Designing a minibinder against a Variovorax paradoxus LysR family regulator

A phenylalanine on a target helix stood where two parts of the starting binder met: its second helix and its C-terminal tail. The target was a DNA-binding transcriptional LysR family regulator from Variovorax paradoxus, possibly a single domain of it, and the binder had 89 residues. All structures and binding effects were computed rather than measured.

Target sequence: MNGKGAGVGKQMIEFRHLRYFTAVAEELNFHRASERVYIDPTPLSRTVRDLEERLGVTLFVRNPVAWL

Starting binder: QSRSEAARRLAEAFLEFVEQISPEEVDFARGVLKTLLSVAFGMPPEGIRRYERKLASMSDESKLEAFRQKARYLAENPKDGKTIKFVLN

The predicted pose of the binder on its target:
């Protein structure tokens, strides 16, 4: 349909994908991003991973130095 | 599949979004574009401030058209996509 990403199937990117992506990209921290967008960190993380799957790329990774 | 492809797909998704929204959503669209320019395309802060000053005097409808034009340009020029992999703490 018009305005619904017709012809892309499951590749459509939704409003919440952009909203949550923006928050995580600016905060670089799921908990702080979740506070900005008023959602728990678990569903925030799931929505961002769904975005990554639809794009076919990984956007966010943990800092390996911080783990050591 | 490359970092340039991710930046292109994000710009295309943003273009599709901006084509669907009304002028009341212009502030949200501006925030998404700022993030794309900064973190996906590597625009420095002074470039972002200059772009935002240019927008400040525009009507909401003019802002949306400017966002569509910028989104089209970004989708066609994904060469700075190496800033799209973000490291979380």
């Amino acid at each position: 349909m018009n305005g619904k990403g017709a012809g892309v199937g499951k590749q459509m990117i939704e409003f919440r994908h952009l909203r949550y992506f923006t928050a995580v990209a600016e905060e670089l921290n799921f908990h702080r991003a979740s506070e900005r967008v008023y959602i728990d960190p678990t569903p925030l993380s799931r929505t961002v991973r769904d975005l990554e799957e639809r794009l076919g790329v990984t956007l966010f990774v943990r800092n390996p130095v911080a783990w050591l | 599949q490359s970092r340039s492809e991710a930046a292109r797909r994000l710009a295309e998704a943003f273009l599709e979004f901006v084509e669907q929204i009304s002028p009341e959503e212009v502030d949200f669209a501006r925030g998404v574009l700022k993030t794309l320019l900064s973190v996906a395309f590597g625009m420095p802060p002074e470039g972002i401030r200059r772009y935002e000053r240019k927008l400040a005097s525009m009507s909401d409808e003019s802002k949306l058209e400017a966002f569509r034009q910028k989104a089209r340009y970004l989708a066609e020029n994904p060469k700075d996509g190496k800033t799209i992999k973000f490291v979380l703490n």

That phenylalanine, Phe21, belonged to a largely hydrophobic surface. The binder's first helix lay against target Ile13, Phe15, Leu18, Leu55 and Val57, and its second ran from target Phe15 to Glu26. Its tail formed backbone hydrogen bonds with target Leu28, Leu59, Val61 and Asn63.

Variant 1. S2L and L10V changed the first helix, where Ser2 grazed target Val57 and Leu10 rested on target Leu55. Predicted binding strength seemed level with the running best, so the starting design stayed. Leu2 found no lasting partner, while Val10 met target Phe21 and Leu59, perhaps trading one hydrophobic contact for others of similar value.

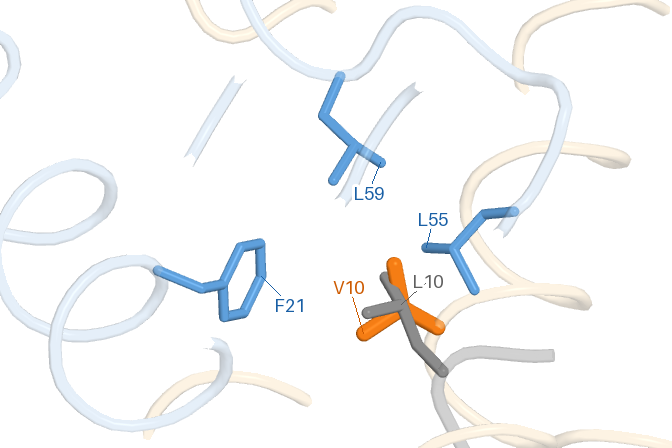
L10V beside target Phe21, Leu55 and Leu59, with the old side chain gray, the new one orange and target residues blue. In every panel, a dashed line is a polar contact in that particular model; only those that persist from model to model count as bonds in the text.

Variant 2. F17W and V32I altered one residue in each helix. Phe17 had touched target Phe15 and Leu18, and Val32 had touched Leu18. The pair was classified as affinity-enhancing in the prediction, and both edits were carried forward. Trp17 kept Phe15, while Ile32 reached both target residues. Larger hydrophobic side chains probably filled this patch better, though neither edit could be credited alone.

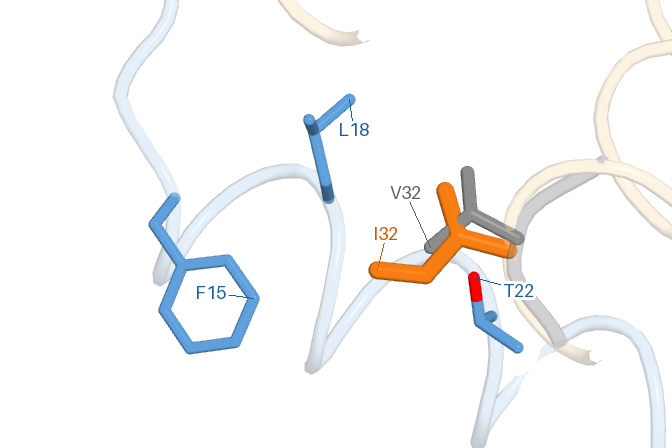
V32I beside target Phe15, Leu18 and Thr22.

Variant 3. F14K replaced a first-helix phenylalanine that only brushed target Leu18. The computed verdict was strongly detrimental, and the edit was dropped. The binder could no longer be placed reliably on the target. So slight a contact hardly explained this; the ring may have supported the binder's own hydrophobic core, where a charge would be costly.

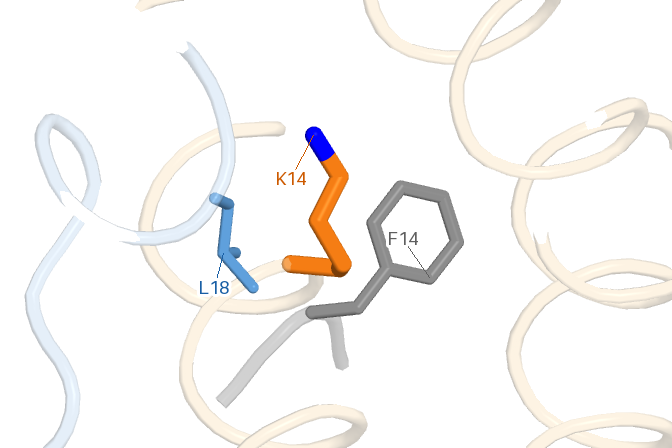
F14K, laid onto the earlier design's pose, near target Leu18.

Variant 4. W17D, V39L, F86Y and L88H came together. Trp17 had touched target Phe15, and Val39 target Phe21. In the tail, Phe86 and Leu88 had lain against target Leu28 and Phe60 while pairing their backbones with the target. The modelled interface bound far worse, and the set was discarded. Asp17 and Leu39 kept their partners, but Tyr86 touched only target Val61, and His88 bonded instead to the backbone of target Leu28 and Phe30. More polar side chains may have displaced the tail, although aspartate against a phenylalanine was also suspect.

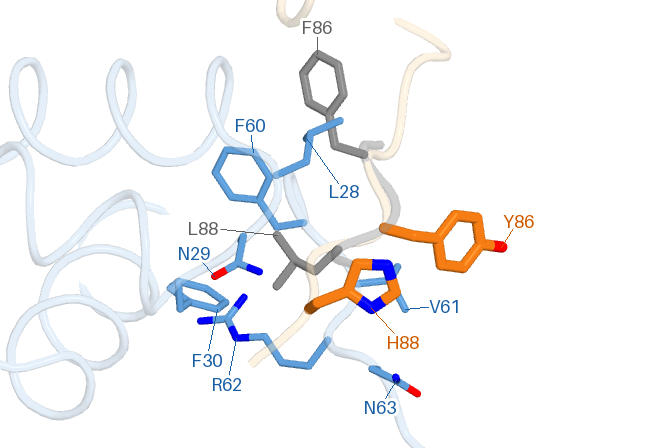
L88H and F86Y among target Leu28, Asn29, Phe30, Phe60 and Val61.

Variant 5. F28E changed a second-helix residue that had no stable target contact in the running best. For the complex, this was predicted to be an affinity-enhancing change, and it was kept. Glu28 lay against target Phe15 and formed a salt bridge with target Arg19. Glutamate probably suited this spot because its methylene groups could cover the ring while its carboxylate reached the positive charge.

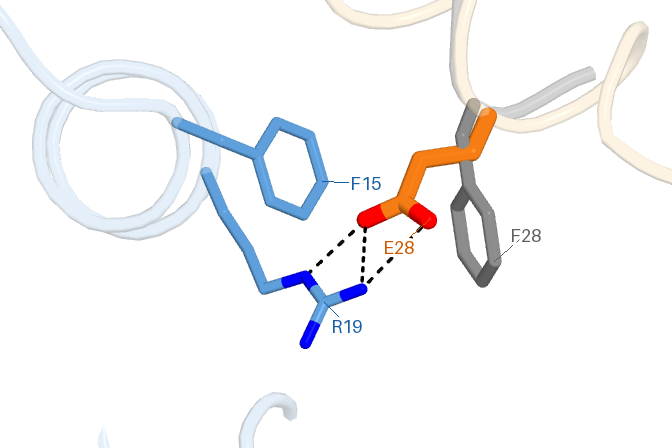
F28E beside target Phe15 and Arg19.

Variant 6. Q1Y and L10V replaced Gln1, which had no regular partner, and Leu10, which touched target Leu55. Predicted binding strength seemed lower than for the running best, so neither was retained. Tyr1 stayed free, and Val10 again met target Phe21 and Leu59. Binder Ala6 lost Leu55, and binder Arg9 lost its hydrogen bonds to the target backbone. The first helix may have settled less well, but variant 1 had tolerated L10V, so the background or Q1Y could have mattered.

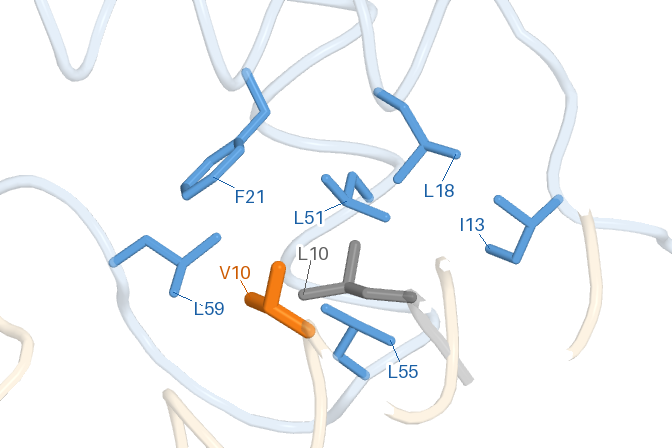
L10V among target Leu18, Phe21, Leu55 and Leu59.

Variant 7. F14Y added a hydroxyl to the ring that skimmed target Leu18. Its predicted classification was affinity-neutral, and Phe14 stayed. Tyr14 made the same glancing contact. Set beside the lysine result, this suggested that the position needed a bulky, uncharged side chain, even though it offered the target little.

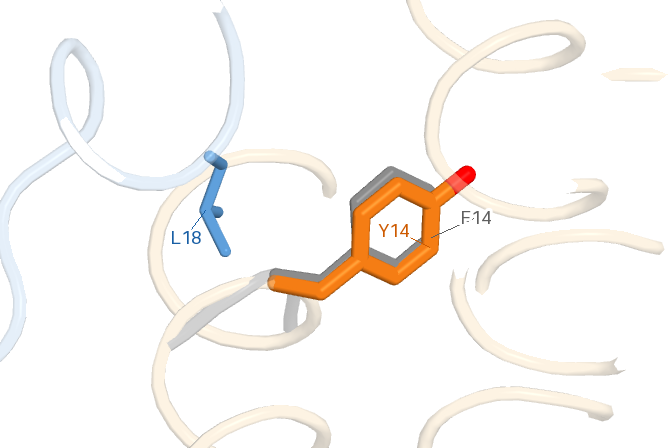
F14Y near target Leu18.

Variant 8. Q1S, R9M, F86L and V87N spanned both ends of the binder. Gln1 had been free, while Arg9 had touched target Ile13 and Leu55 and bonded to the backbone of Gln11 and Arg54. Phe86 had sat against target Ala25, Leu28 and Phe60, and Val87 against target Asn63. The computed verdict was beneficial, and all four edits joined the running best. Met9 kept the packing without the hydrogen bonds, Leu86 preserved both packing and backbone pairing, and Ser1 and Asn87 made little or no contact. Methionine and leucine may have fitted their nonpolar surroundings more comfortably, but no edit was isolated.

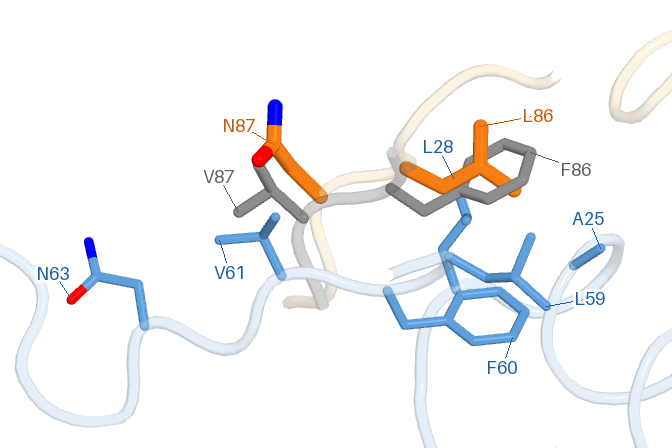
F86L and V87N among target Ala25, Leu28, Phe60, Val61 and Asn63.

Variant 9. S2R and E28D replaced Ser2, at the fringe of target Val57, and Glu28, the partner of target Phe15 and Arg19. The modelled interface bound about the same, leaving the running best unchanged. Arg2 rested on target Gly56 and Val57, whereas the shorter Asp28 held neither of glutamate's partners. A gain may have offset a loss, or the salt bridge may have been dispensable.

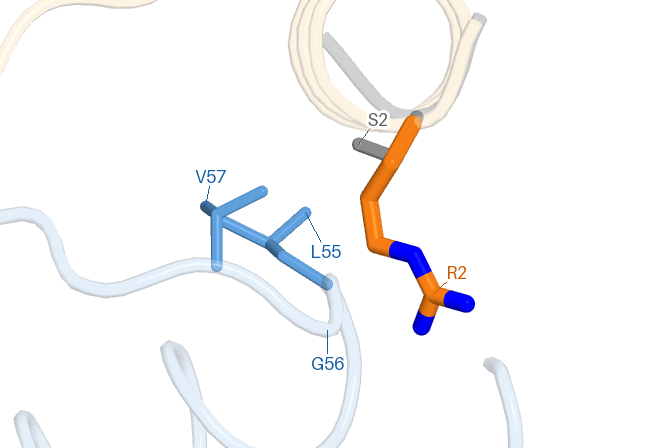
S2R beside target Leu55, Gly56 and Val57.

Variant 10. I84R changed a tail residue that scarcely reached target Leu59. This was computed to be an affinity-neutral change and was not adopted. Arg84 was equally peripheral, which probably explained why a charge could replace a hydrophobic group there.

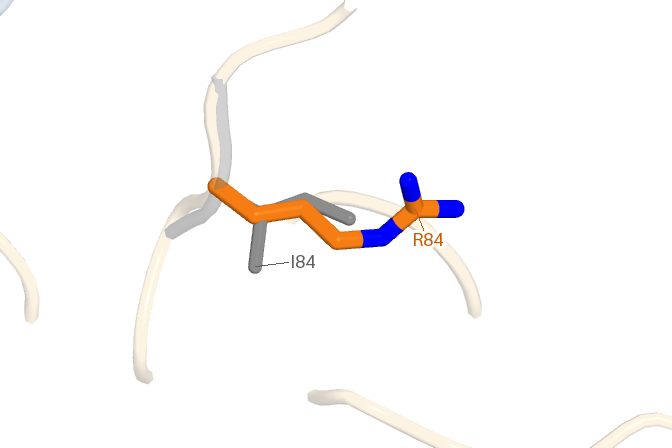
I84R, with no target residue close enough to be drawn.

Variant 11. E28F and L86F restored two starting residues. Glu28 had engaged target Phe15 and Arg19, and Leu86 target Ala25, Leu28 and Phe60. Predicted binding strength seemed far lower than for the running best, which stood. Phe28 made no lasting contact, and Phe86 lost Ala25 while keeping its backbone bonds. The first reversal undid the gain of variant 5 and probably contributed, but the share owed to the second was unknown.

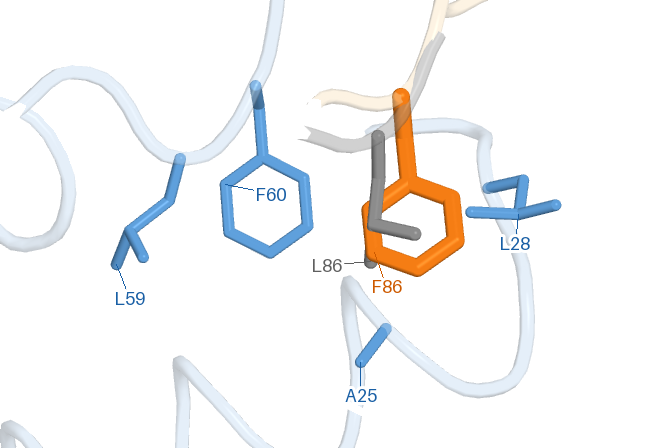
L86F among target Ala25, Leu28, Leu59 and Phe60.

Variant 12. A13L, W17L, T35A and F41A altered both helices. Binder Ala13 had touched target Ile13 and Leu18, Trp17 target Phe15, and Thr35 target Phe21 and Thr22; Phe41 had no consistent target partner. The prediction classed the set as strongly affinity-reducing, and it was dropped. The edited interface positions kept their partners, yet the binder shifted on the target. Extra bulk at position 13 or lost internal support from Phe41 could have moved it.

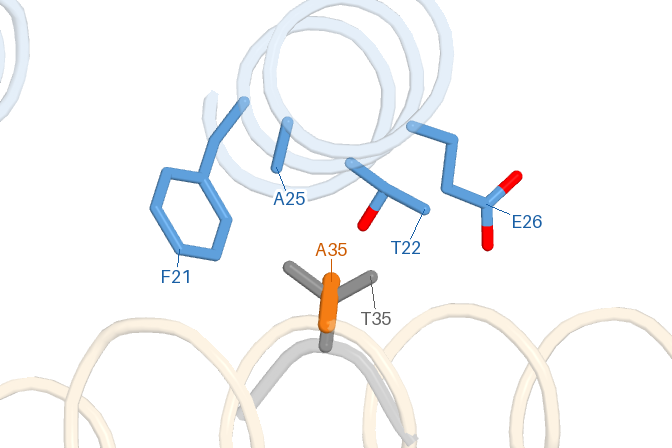
T35A beside target Phe21, Thr22, Ala25 and Glu26.

Variant 13. M9F, L10V, T35K and V39Y addressed two patches. Met9 and Leu10 had shared target Leu55, while Thr35 and Val39 had shared target Phe21. The computed verdict was severely detrimental, and nothing was kept. No dependable arrangement of the complex emerged, so new contacts could not be read. Two added rings and a lysine may have overcrowded the helical face.

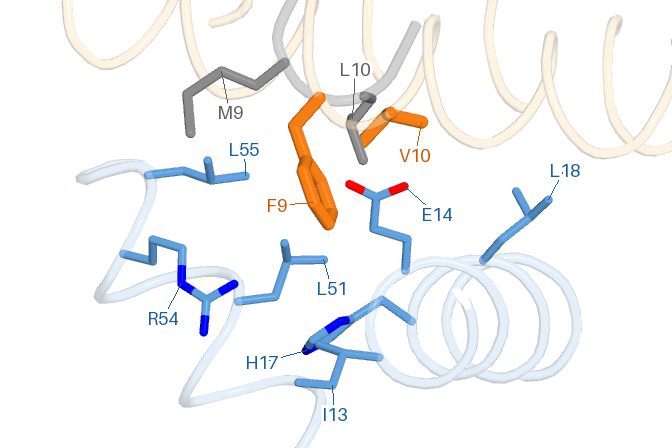
M9F and L10V among target Ile13, Leu18, Leu51 and Leu55.

Variant 14. M9R, W17F and E28F restored starting residues, alongside T35N. Met9 had touched target Ile13 and Leu55, Trp17 target Phe15, Glu28 target Phe15 and Arg19, and Thr35 target Phe21 and Thr22. The interface was predicted to bind worse, so the running best remained. Arg9 exchanged packing for hydrogen bonds to the target backbone, and Asn35 bonded to target Glu26. Phe17 held Phe15, but the salt bridge vanished and binder Ile32 lost Phe15 and Thr22. The added hydrogen bonds apparently did not repay those losses.

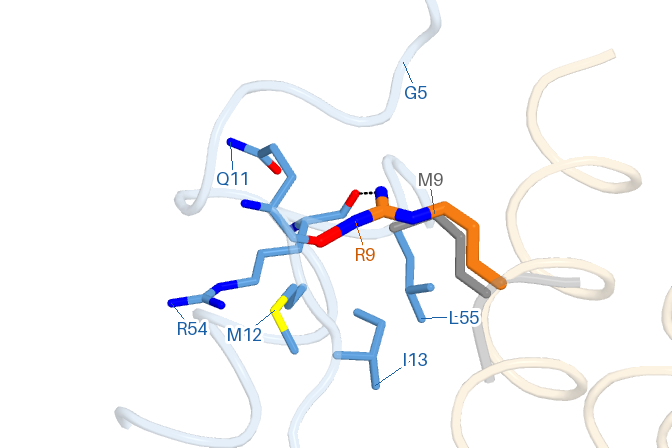
M9R near target Gln11, Ile13, Arg54 and Leu55.

Variant 15. K85R replaced a tail lysine lying across target Thr58 and Val61. In the modelled complex this was an affinity-neutral change, and Lys85 stayed. Arg85 retained only Val61, suggesting that either long, positive side chain served and that the Thr58 contact counted for little.

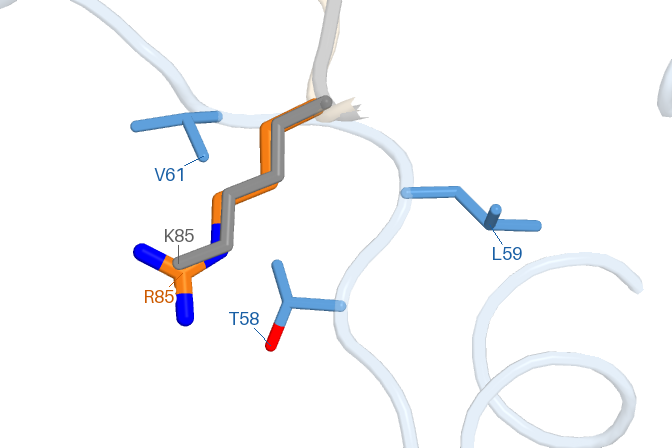
K85R beside target Thr58, Leu59 and Val61.

Variant 16. E28L, T35S, T83P and L86F changed the second helix and tail. Glu28 had engaged target Phe15 and Arg19, Thr35 target Phe21 and Thr22, and Leu86 target Ala25, Leu28 and Phe60; Thr83 had grazed target Val57 and Leu59. The predicted classification was affinity-reducing, and the set was left behind. Ser35 kept its partners and Pro83 rested on Leu59. Binder Leu28 held Phe15 without a salt bridge, while Phe86 lost Ala25 and the backbone bond to Leu59. Either position could have accounted for the decline, as could proline's constraint on the tail.

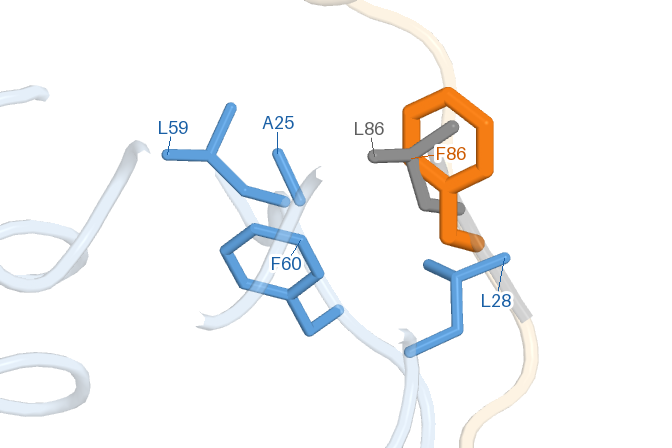
L86F beside target Ala25, Leu28, Leu59 and Phe60.

Variant 17. A13I and E16D altered the first helix, where Ala13 had nestled against target Ile13 and Leu18, and Glu16 had brushed target Met12. The computed verdict was detrimental, and neither edit was kept. The new isoleucine touched target Glu14 and Leu18, Asp16 sat close to that same glutamate, and binder Met9 lost target Ile13. Repulsion between the acids and crowding by the branched side chain were both plausible causes.

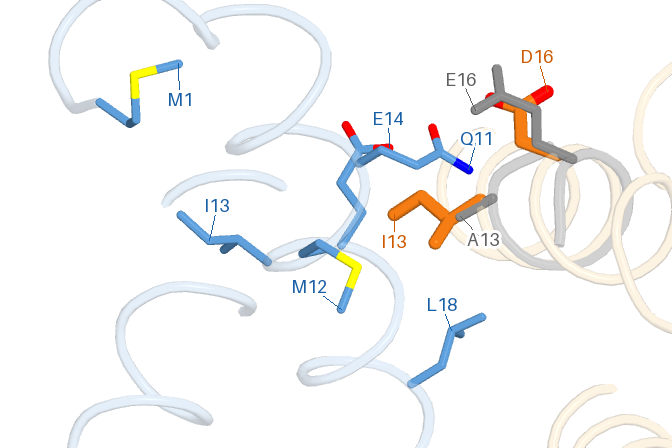
A13I and E16D near target Met12, Ile13, Glu14 and Leu18.

The overall best was variant 8, which carried Q1S, R9M, F17W, F28E, V32I, F86L and V87N. It was predicted to bind far better than the starting design, and its interface was modelled with confidence.

Final binder: SSRSEAARMLAEAFLEWVEQISPEEVDEARGILKTLLSVAFGMPPEGIRRYERKLASMSDESKLEAFRQKARYLAENPKDGKTIKLNLN

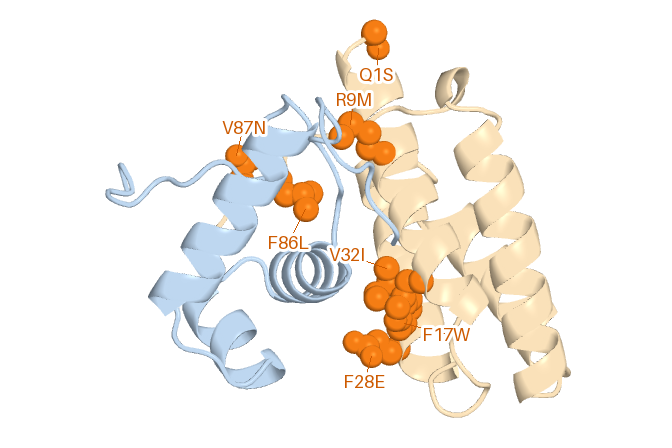
The whole final complex, with the target pale blue, the binder pale orange and side chains that differ from the start as orange spheres.

For this target, the predictions favored two helices with a mostly hydrophobic face. On the first, binder Ala6, Met9 and Leu10 covered target Leu55, and small Ala13 fitted against target Ile13 and Leu18. Large nonpolar Trp17 and Ile32 shared target Phe15, while compact Thr35 and Val39 met target Phe21. At binder position 28, glutamate reaching target Arg19 was the only gain traced to a single edit, although aspartate was tolerated alongside S2R.

The predictions also favored a tail paired with the target backbone, with leucines at binder positions 86 and 88 against target Leu28 and Phe60. Binder positions 84 and 85 accepted arginine without benefit. The clearest thing to avoid was lysine in place of the ring at binder position 14. On weaker evidence from combined edits, the predictions also disfavored bulk at 13, aspartate at 16 or 17, nonpolar residues at 28, large residues at 35 and 39, and aromatic or polar replacements for the two tail leucines.